# Side-chain replacements in a minibinder against a DUF1543 domain-containing protein

The target is a DUF1543 domain-containing protein.

Target sequence: MNLFVVYIGGSHPNSLIELHDIRFIAANTIEDTYDALRKSWWGLPKSLHIDAWGILNYADGHSIQISQEQPEEHSNKLFFANLGGYDQRQFIELHKNIFVVATDEFEAKQKALMQISDWESPHRDYLYEVDNLLDLNLLLKNEGYYLHLNGQAESKPFEFTCSYNPIGRI

Starting binder sequence: RRRRSRLELEPARNARGERGVVLREKEDGRWSMVAVRLDRARDPERLIEELRRAPDLRAAKAIARRYLR

Co-folded model of the target and the binder:
Amino acid sequence: MNLFVVYIGGSHPNSLIELHDIRFIAANTIEDTYDALRKSWWGLPKSLHIDAWGILNYADGHSIQISQEQPEEHSNKLFFANLGGYDQRQFIELHKNIFVVATDEFEAKQKALMQISDWESPHRDYLYEVDNLLDLNLLLKNEGYYLHLNGQAESKPFEFTCSYNPIGRI
Amino acid sequence: RRRRSRLELEPARNARGERGVVLREKEDGRWSMVAVRLDRARDPERLIEELRRAPDLRAAKAIARRYLR
């Protein structure tokens, strides 16, 4: 059982710009995620595709395992934070996706803002806001799963596959 | 006539050690948070002074945008 992180996209007649969103699904294989992705998709059903996906095994100094058994220690929670940013030289809102381990939403938002580092280039984005915060422990508990978070000294990057995969159905 | 939200300003450094401030406002039990990087602001000390006088997060964001240009 793995925690899949899936970046999805598609179209809608009321949107000039292609829709994109992210999903978190407990599954054994990437193919086992397809039905849940289809159910959650709000754009045109035929347009649904996967742009990238990965298994979330590590975040914020913690290893991550998922099972149907509740962990003994459960004060720490895994959060997904979507940050919005501003660069006046670009006609878009900038976004960053960050995973943090924290005990509550206040700590999670503060950690996410402090972990902003511009990996790609010298950005001029001086202002970041926490647009959305998702408690992944709560999300998975609603599906009968629990996260087991164990502290580790070594940091590991999120590994993912960029692969266009049309999964839309009629 | 006290408001339900209160703006907090906290100096901070990000993971790369770059100077910033975190602006926080609690409204109806929920925190909204914004980080402003000072190392790229045109006049960071004046920016901090204006941010400390801001009445709310909306005003603080508007102030910060003037210094990031």
């Amino acid at each position: 059982m793995n925690l899949f992180v899936v970046y999805i996209g598609g179209s809608h007649p009321n949107s000039l710009i292609e829709l994109h969103d992210i999903r978190f699904i407990a599954a054994n294989t990437i193919e086992d995620t397809y039905d849940a992705l289809r159910k959650s998709w709000w754009g045109l059903p035929k347009s649904l595709h996967i742009d990238a996906w990965g298994i979330l095994n590590y975040a914020d100094g913690h290893s991550i395992q998922i099972s149907q058994e509740q962990p003994e220690e459960h004060s720490n929670k895994l959060f997904f934070a979507n940050l919005g940013g501003y660069d006046q030289r670009q006609f878009i809102e900038l976004h960053k996706n960050i995973f943090v381990v924290a005990t509550d939403e206040f700590e999670a938002k503060q950690k996410a803002l402090m972990q902003i580092s511009d990996w790609e280039s010298p950005h001029r984005d001086y202002l970041y806001e926490v647009d959305n915060l998702l408690d992944l422990n709560l999300l998975l508990k609603n599906e009968g799963y629990y996260l087991h978070l164990n502290g580790q000294a070594e940091s590991k990057p999120f590994e993912f596959t960029c692969s266009y995969n049309p999964i839309g159905r009629i | 006539r006290r408001r339900r939200s209160r703006l907090e300003l906290e100096p901070a450094r990000n993971a790369r050690g770059e100077r910033g401030v975190v602006l926080r406002e609690k409204e109806d039990g929920r925190w909204s948070m914004v980080a402003v990087r000072l190392d790229r602001a045109r006049d960071p000390e004046r920016l901090i002074e204006e941010l400390r006088r801001a009445p709310d997060l909306r005003a603080a964001k508007a102030i910060a945008r003037r210094y990031l240009r």

All structures and effects on binding described here are computed predictions, not laboratory measurements.

## Step 1: R24->F

R24, in the binder's second strand, lies against target F106 and hydrogen-bonds to Q110. Carrying R24->F, the binder is predicted to be weaker than the starting design, which remains the running best. The variant cannot be placed reliably on the target. Phenylalanine might suit an aromatic neighbour, but it cannot supply the hydrogen bond, a plausible cause of the loss.

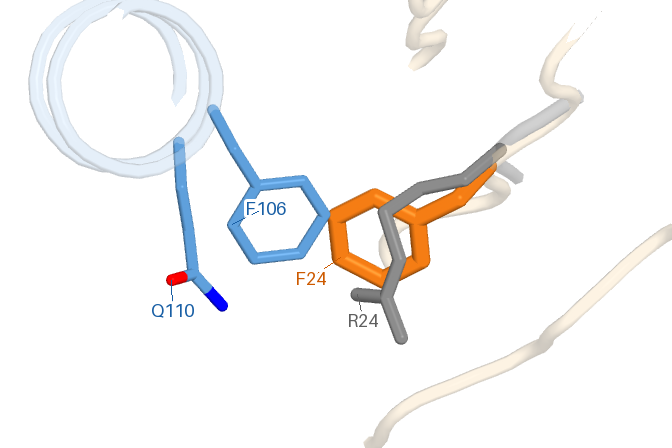
R24->F near target F106 and Q110, with the old side chain in gray, the new one in orange and target residues in blue. Throughout, dashed lines are the polar contacts of just the one model drawn; the text counts only contacts that most of the models share.

## Step 2: V34->A and R37->M

In the binder's third strand, V34 touches target L127 and E129, while R37 pairs its backbone with target Y126. The predicted verdict is a greatly improved binder, and both replacements are carried forward.

A34 touches only E129. M37 keeps the backbone pairing and adds side-chain contact with target W119 and Y126, while binder V36 and A41 also reach Y126. Flexible, nonpolar methionine probably suits this aromatic patch, although the two replacements cannot be credited separately.

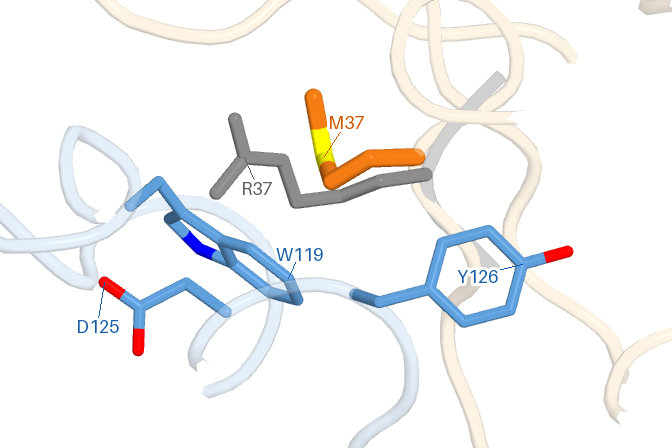
R37->M with target W119, D125 and Y126.

## Step 3: R24->K and L47->Q

Binder R24 contacts target F106 and Q110, and L47, in the binder's first helix, only grazes target Y126. Together the replacements are predicted to destabilize the complex severely, and neither is kept.

K24 still meets F106 but loses the hydrogen bond to Q110, and Q47 makes no lasting contact. The shorter lysine may be unable to bond as arginine does. A polar residue at 47 could also disturb the binder's own packing, so the cause remains uncertain.

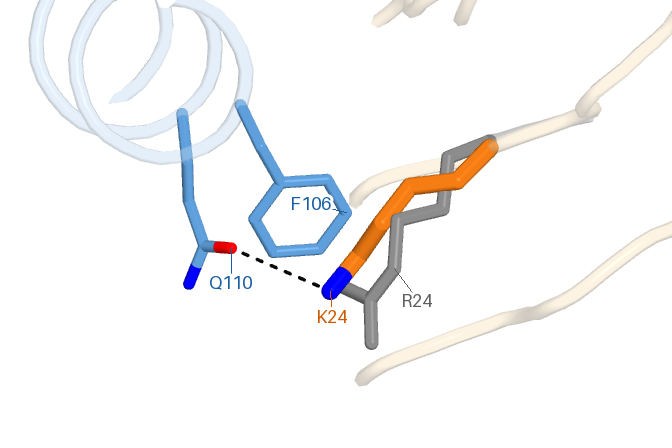
R24->K with target F106 and Q110.

## Step 4: A35->E

A35, in the binder's third strand, rests against target L113 and W119 and pairs its backbone with Y128. The computed call on A35->E is strongly unfavorable, so alanine stays. No dependable bound arrangement emerges. A carboxylate among these nonpolar side chains would probably shed its water without finding a compensating partner.

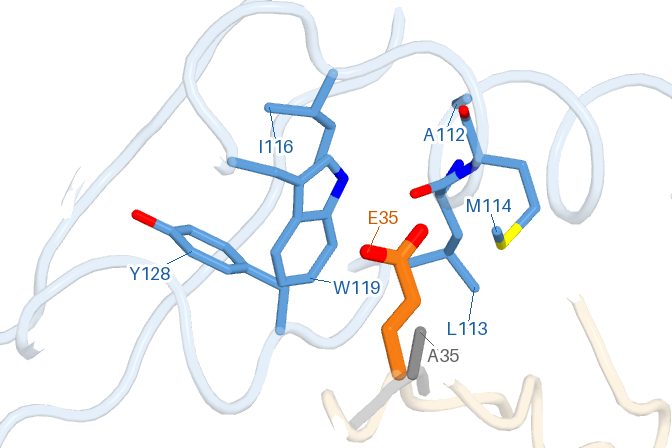
A35->E, laid onto the earlier design's pose, with target L113, M114, W119 and Y128.

## Step 5: A41->V and L68->E

The binder's loop residues A41 and L68 both touch target Y126, and L68 also meets Q88. If both replacements are applied, predicted binding stays about level, and the running best is retained.

V41 and E68 preserve those contacts. E68 adds a hydrogen bond to Q88 but sits near the negative charge of target D87, and these effects may offset each other.

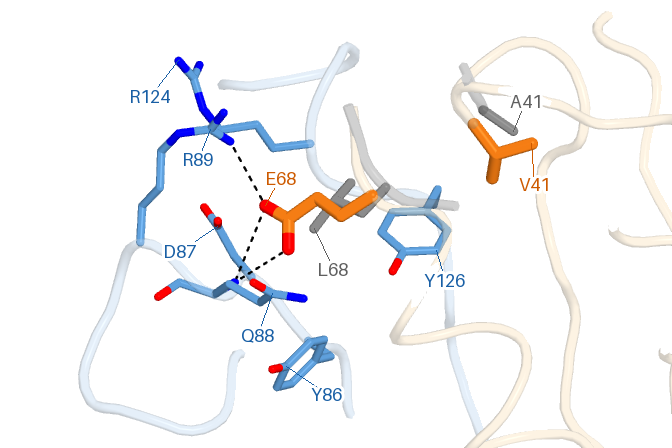
L68->E and A41->V with target D87, Q88 and Y126.

## Step 6: A34->R and A35->E

Binder A34 touches target E129, while A35 faces L113 and W119 and pairs with Y128. With both replacements, the binder is expected to be far weaker than the running best, and the pair is discarded.

Again the model finds no convincing placement. Arginine could in principle pair with E129, but it does not rescue E35. Since that glutamate is sufficient for a large predicted loss, little can be concluded about R34.

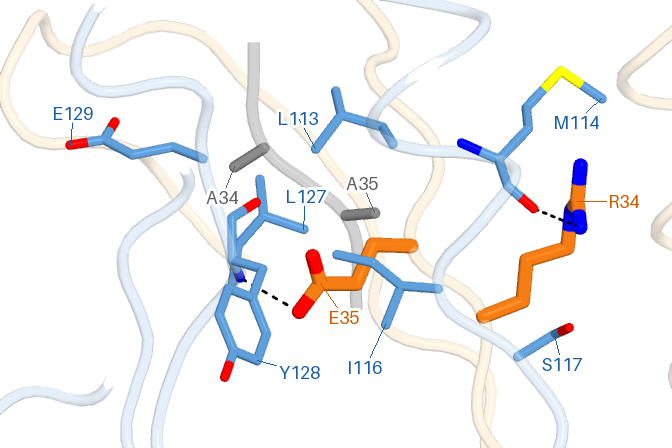
A35->E and A34->R with target L113, M114, Y128 and E129.

## Step 7: V22->A

V22, in the binder's second strand, lies against target M114. The modelled verdict on V22->A is an impaired binder, and valine is retained. A22 has no persistent contact with the target, and binder R24 loses its hydrogen bond to Q110. Alanine seems too small to support this side of the interface against the target helix.

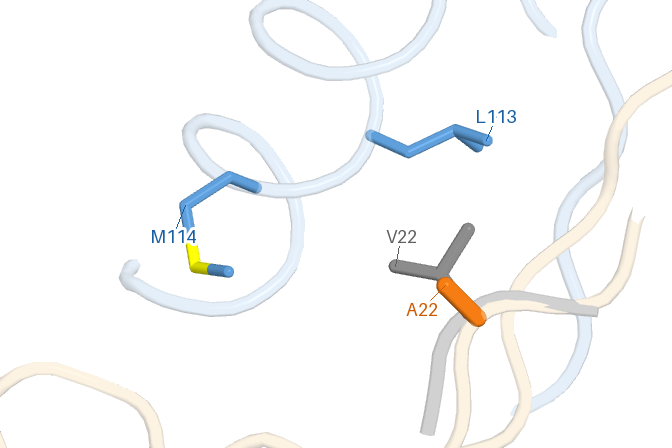
V22->A with target L113 and M114.

## Step 8: A35->L

Binder A35 touches target L113 and W119 beside its backbone pairing with Y128. A35->L is predicted to stabilize the complex and joins the running best.

L35 preserves the pairing and the L113 contact, and meets M114 in place of W119. Binder M37 now also reaches target S117. Leucine probably fills the space beside the helix better than alanine, without the cost of burying a charge as glutamate would.

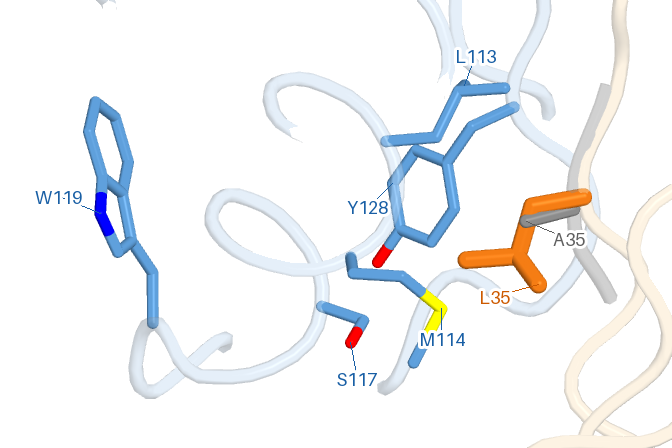
A35->L with target L113, M114, W119 and Y128.

## Step 9: E18->D and K61->R

Binder E18 only brushes target S117, whereas K61, in the binder's second helix, forms a salt bridge with target E129. The pair is computed to be unfavorable for binding and is not adopted.

D18 makes no regular contact, and R61 keeps the salt bridge. Elsewhere, hydrogen bonds from binder R40 to the target S117 backbone and from the binder A64 backbone to target Y126 disappear. Both replacements conserve charge, and the contacts do not reveal which is responsible.

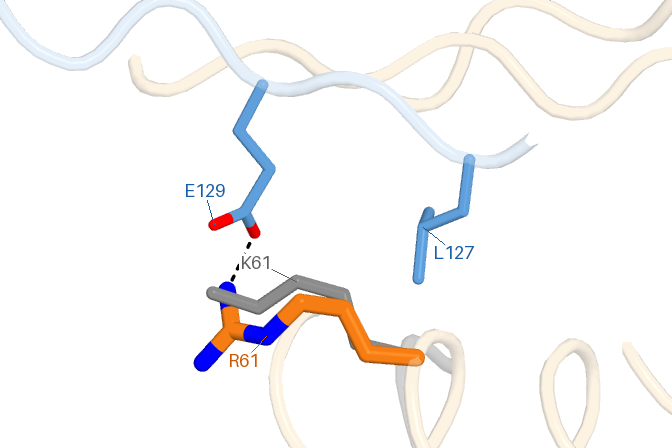
K61->R with target L127 and E129.

## Step 10: V22->I

In the running best, binder V22 makes only glancing contact with target Q110 and M114. If V22->I is applied, binding is expected to remain much the same, so valine stays. I22 sits more fully against both residues, but binder E10 loses a hydrogen bond to Q110, which may cancel the benefit.

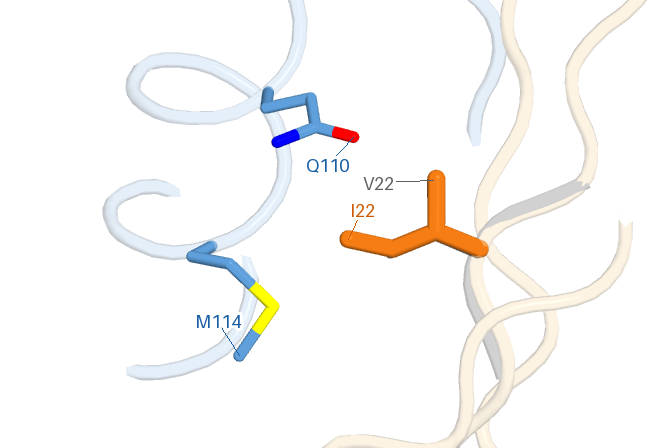
V22->I with target Q110 and M114.

## Step 11: L35->Y

Binder L35 nestles against target L113 and M114 and pairs with Y128. Carrying L35->Y, the binder is predicted to be weaker than the running best, and leucine is kept.

Y35 retains these contacts and extends to S117, but binder R40 loses its hydrogen bonds to target S117, D125 and Y128. The bulky ring may shift the neighbouring loop, suggesting a limit to the useful size at this position.

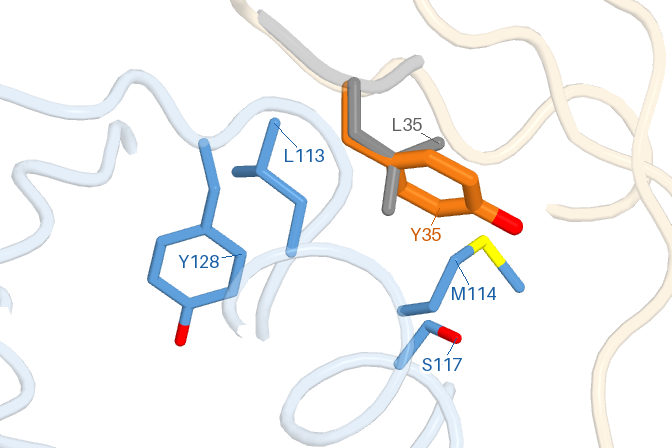
L35->Y with target L113, M114, S117 and Y128.

## Step 12: E18->I and L35->K

Binder E18 lies at the fringe of target S117, and L35 contacts L113, M114 and the Y128 backbone. The predicted verdict is a severely impaired binder, and both replacements are dropped.

I18 finds no stable partner. K35 keeps the strand pairing and hydrogen-bonds to the L113 backbone, but gives up M114, while binder R40 loses the same bonds as with tyrosine. A charge in this nonpolar site is the likely cause, as with glutamate, although I18 may contribute.

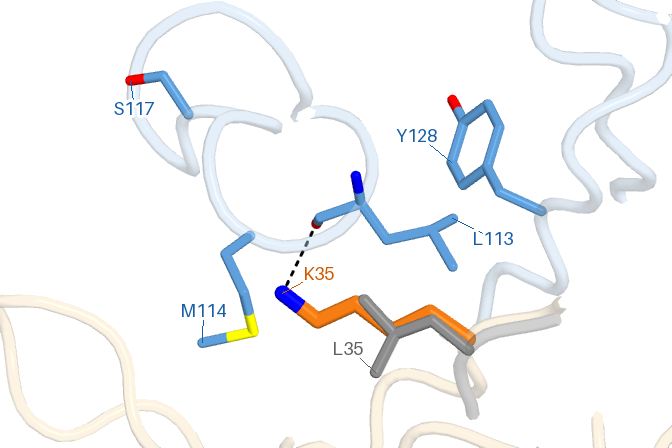
L35->K with target L113, M114, S117 and Y128.

## Step 13: A34->L

Binder A34 touches only target E129. A34->L is modelled as destabilizing the complex, so alanine remains.

L34 adds contact with target L127, but binder R40 loses its hydrogen bond to Y128, and binder A41 and A64 lose their contacts with Y126. A larger side chain may disturb how the paired strands sit. This agrees with the gain that accompanies V34->A in step 2, without establishing its cause.

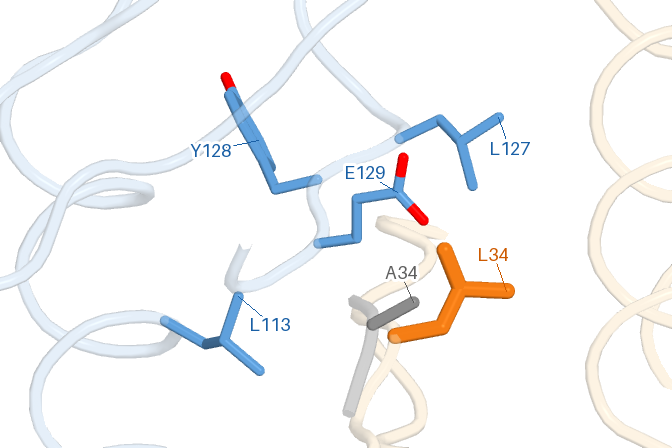
A34->L with target L113, L127, Y128 and E129.

## Step 14: V22->L

Binder V22 lightly contacts target Q110 and M114. The computed call on V22->L is neutral, and the running best stands. L22 engages both residues and also L113, while binder E10 again loses its bond to Q110. With alanine and isoleucine, this suggests that valine provides enough bulk and that more brings no net benefit.

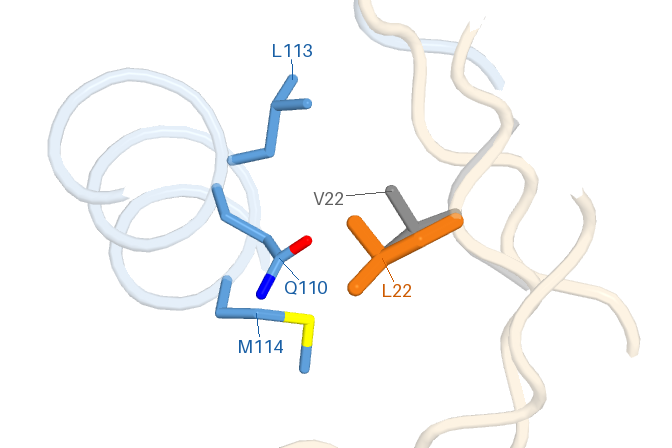
V22->L with target Q110, L113 and M114.

## Step 15: L68->K

L68, near the binder's C-terminus, lies against target Q88 and Y126. With L68->K applied, predicted binding stays essentially flat, and leucine is retained.

K68 keeps both contacts and gains a backbone hydrogen bond to Y126, but approaches the positive charge of target R89. Since either charge is tolerated here, the position is probably exposed enough for a charged tip to remain in water.

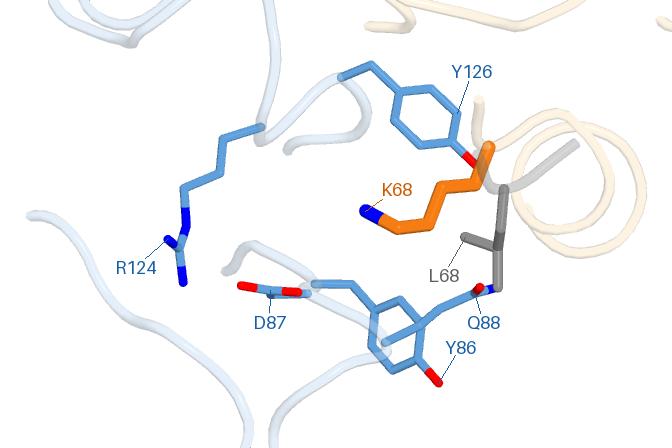
L68->K with target D87, Q88 and Y126.

## Step 16: G20->V

G20, in the binder's second strand, has no consistent contact with the target. Carrying G20->V, the binder is predicted to be stronger, and it becomes the running best.

V20 meets target M114, and binder A15, R16 and L35 gain contact with target D118, E120 and S117, respectively. Valine probably helps by covering the nonpolar methionine, and its branched side chain may steady the strand. Binder R40 loses hydrogen bonds to S117 and Y128, so these are evidently not indispensable.

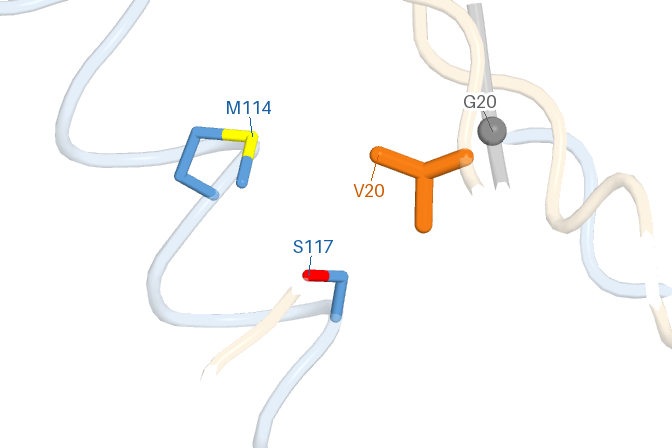
G20->V with target M114 and S117.

## Step 17: R40->A

R40, in the loop after the binder's third strand, now rests against target Y126. R40->A is predicted to destabilize the complex greatly and is not kept.

A40 touches target R124 instead, and binder A12, N14 and A15 lose interactions with target M114, S117 and D118. The long arginine may help hold the binder in an orientation that sustains these other contacts, although its own contact hardly explains so large an effect.

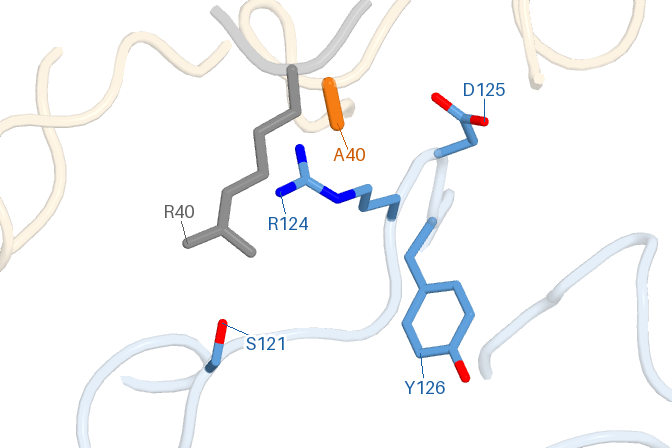
R40->A with target S121, R124, D125 and Y126.

## The final design and the target's preferences

The best design overall comes from step 16. It carries G20->V, V34->A, A35->L and R37->M, and is predicted to bind far better than the start, with a confidently modelled interface.

Final binder sequence: RRRRSRLELEPARNARGERVVVLREKEDGRWSMALVMLDRARDPERLIEELRRAPDLRAAKAIARRYLR

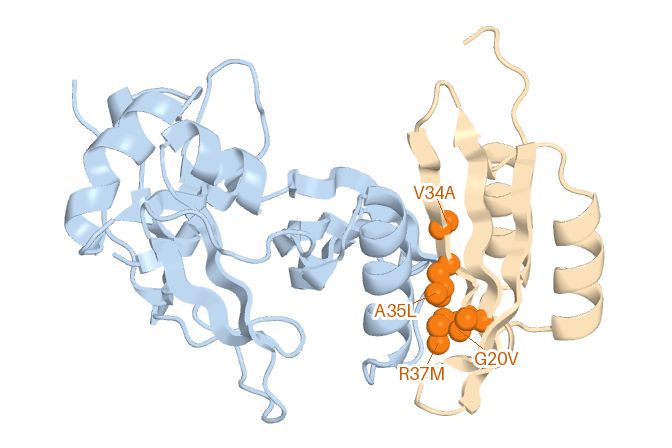
The whole final complex, with the target in pale blue, the binder in pale orange and side chains that differ from the start as orange spheres.

The predictions favor a binder strand whose backbone, at M33, L35 and M37, pairs with target V130, Y128 and Y126, while nonpolar side chains cover the adjacent target helix. Around target L113 and M114, they favor leucine at binder position 35, valine at 20, and valine, isoleucine or leucine at 22. Methionine at 37 and alanine at 34 are favored as a pair.

At the flanks, the favored design keeps binder W31 and R24 against target F106, with R24 bonding to Q110. It also keeps binder R40 against target Y126 and binder K61 paired with target E129. Binder position 68 appears permissive.

The predictions disfavor charge or a bulky ring at binder position 35, leucine at 34, alanine at 22 or 40, and the tested substitutes for R24. Added contact appears to help only when the surrounding interface can accommodate it.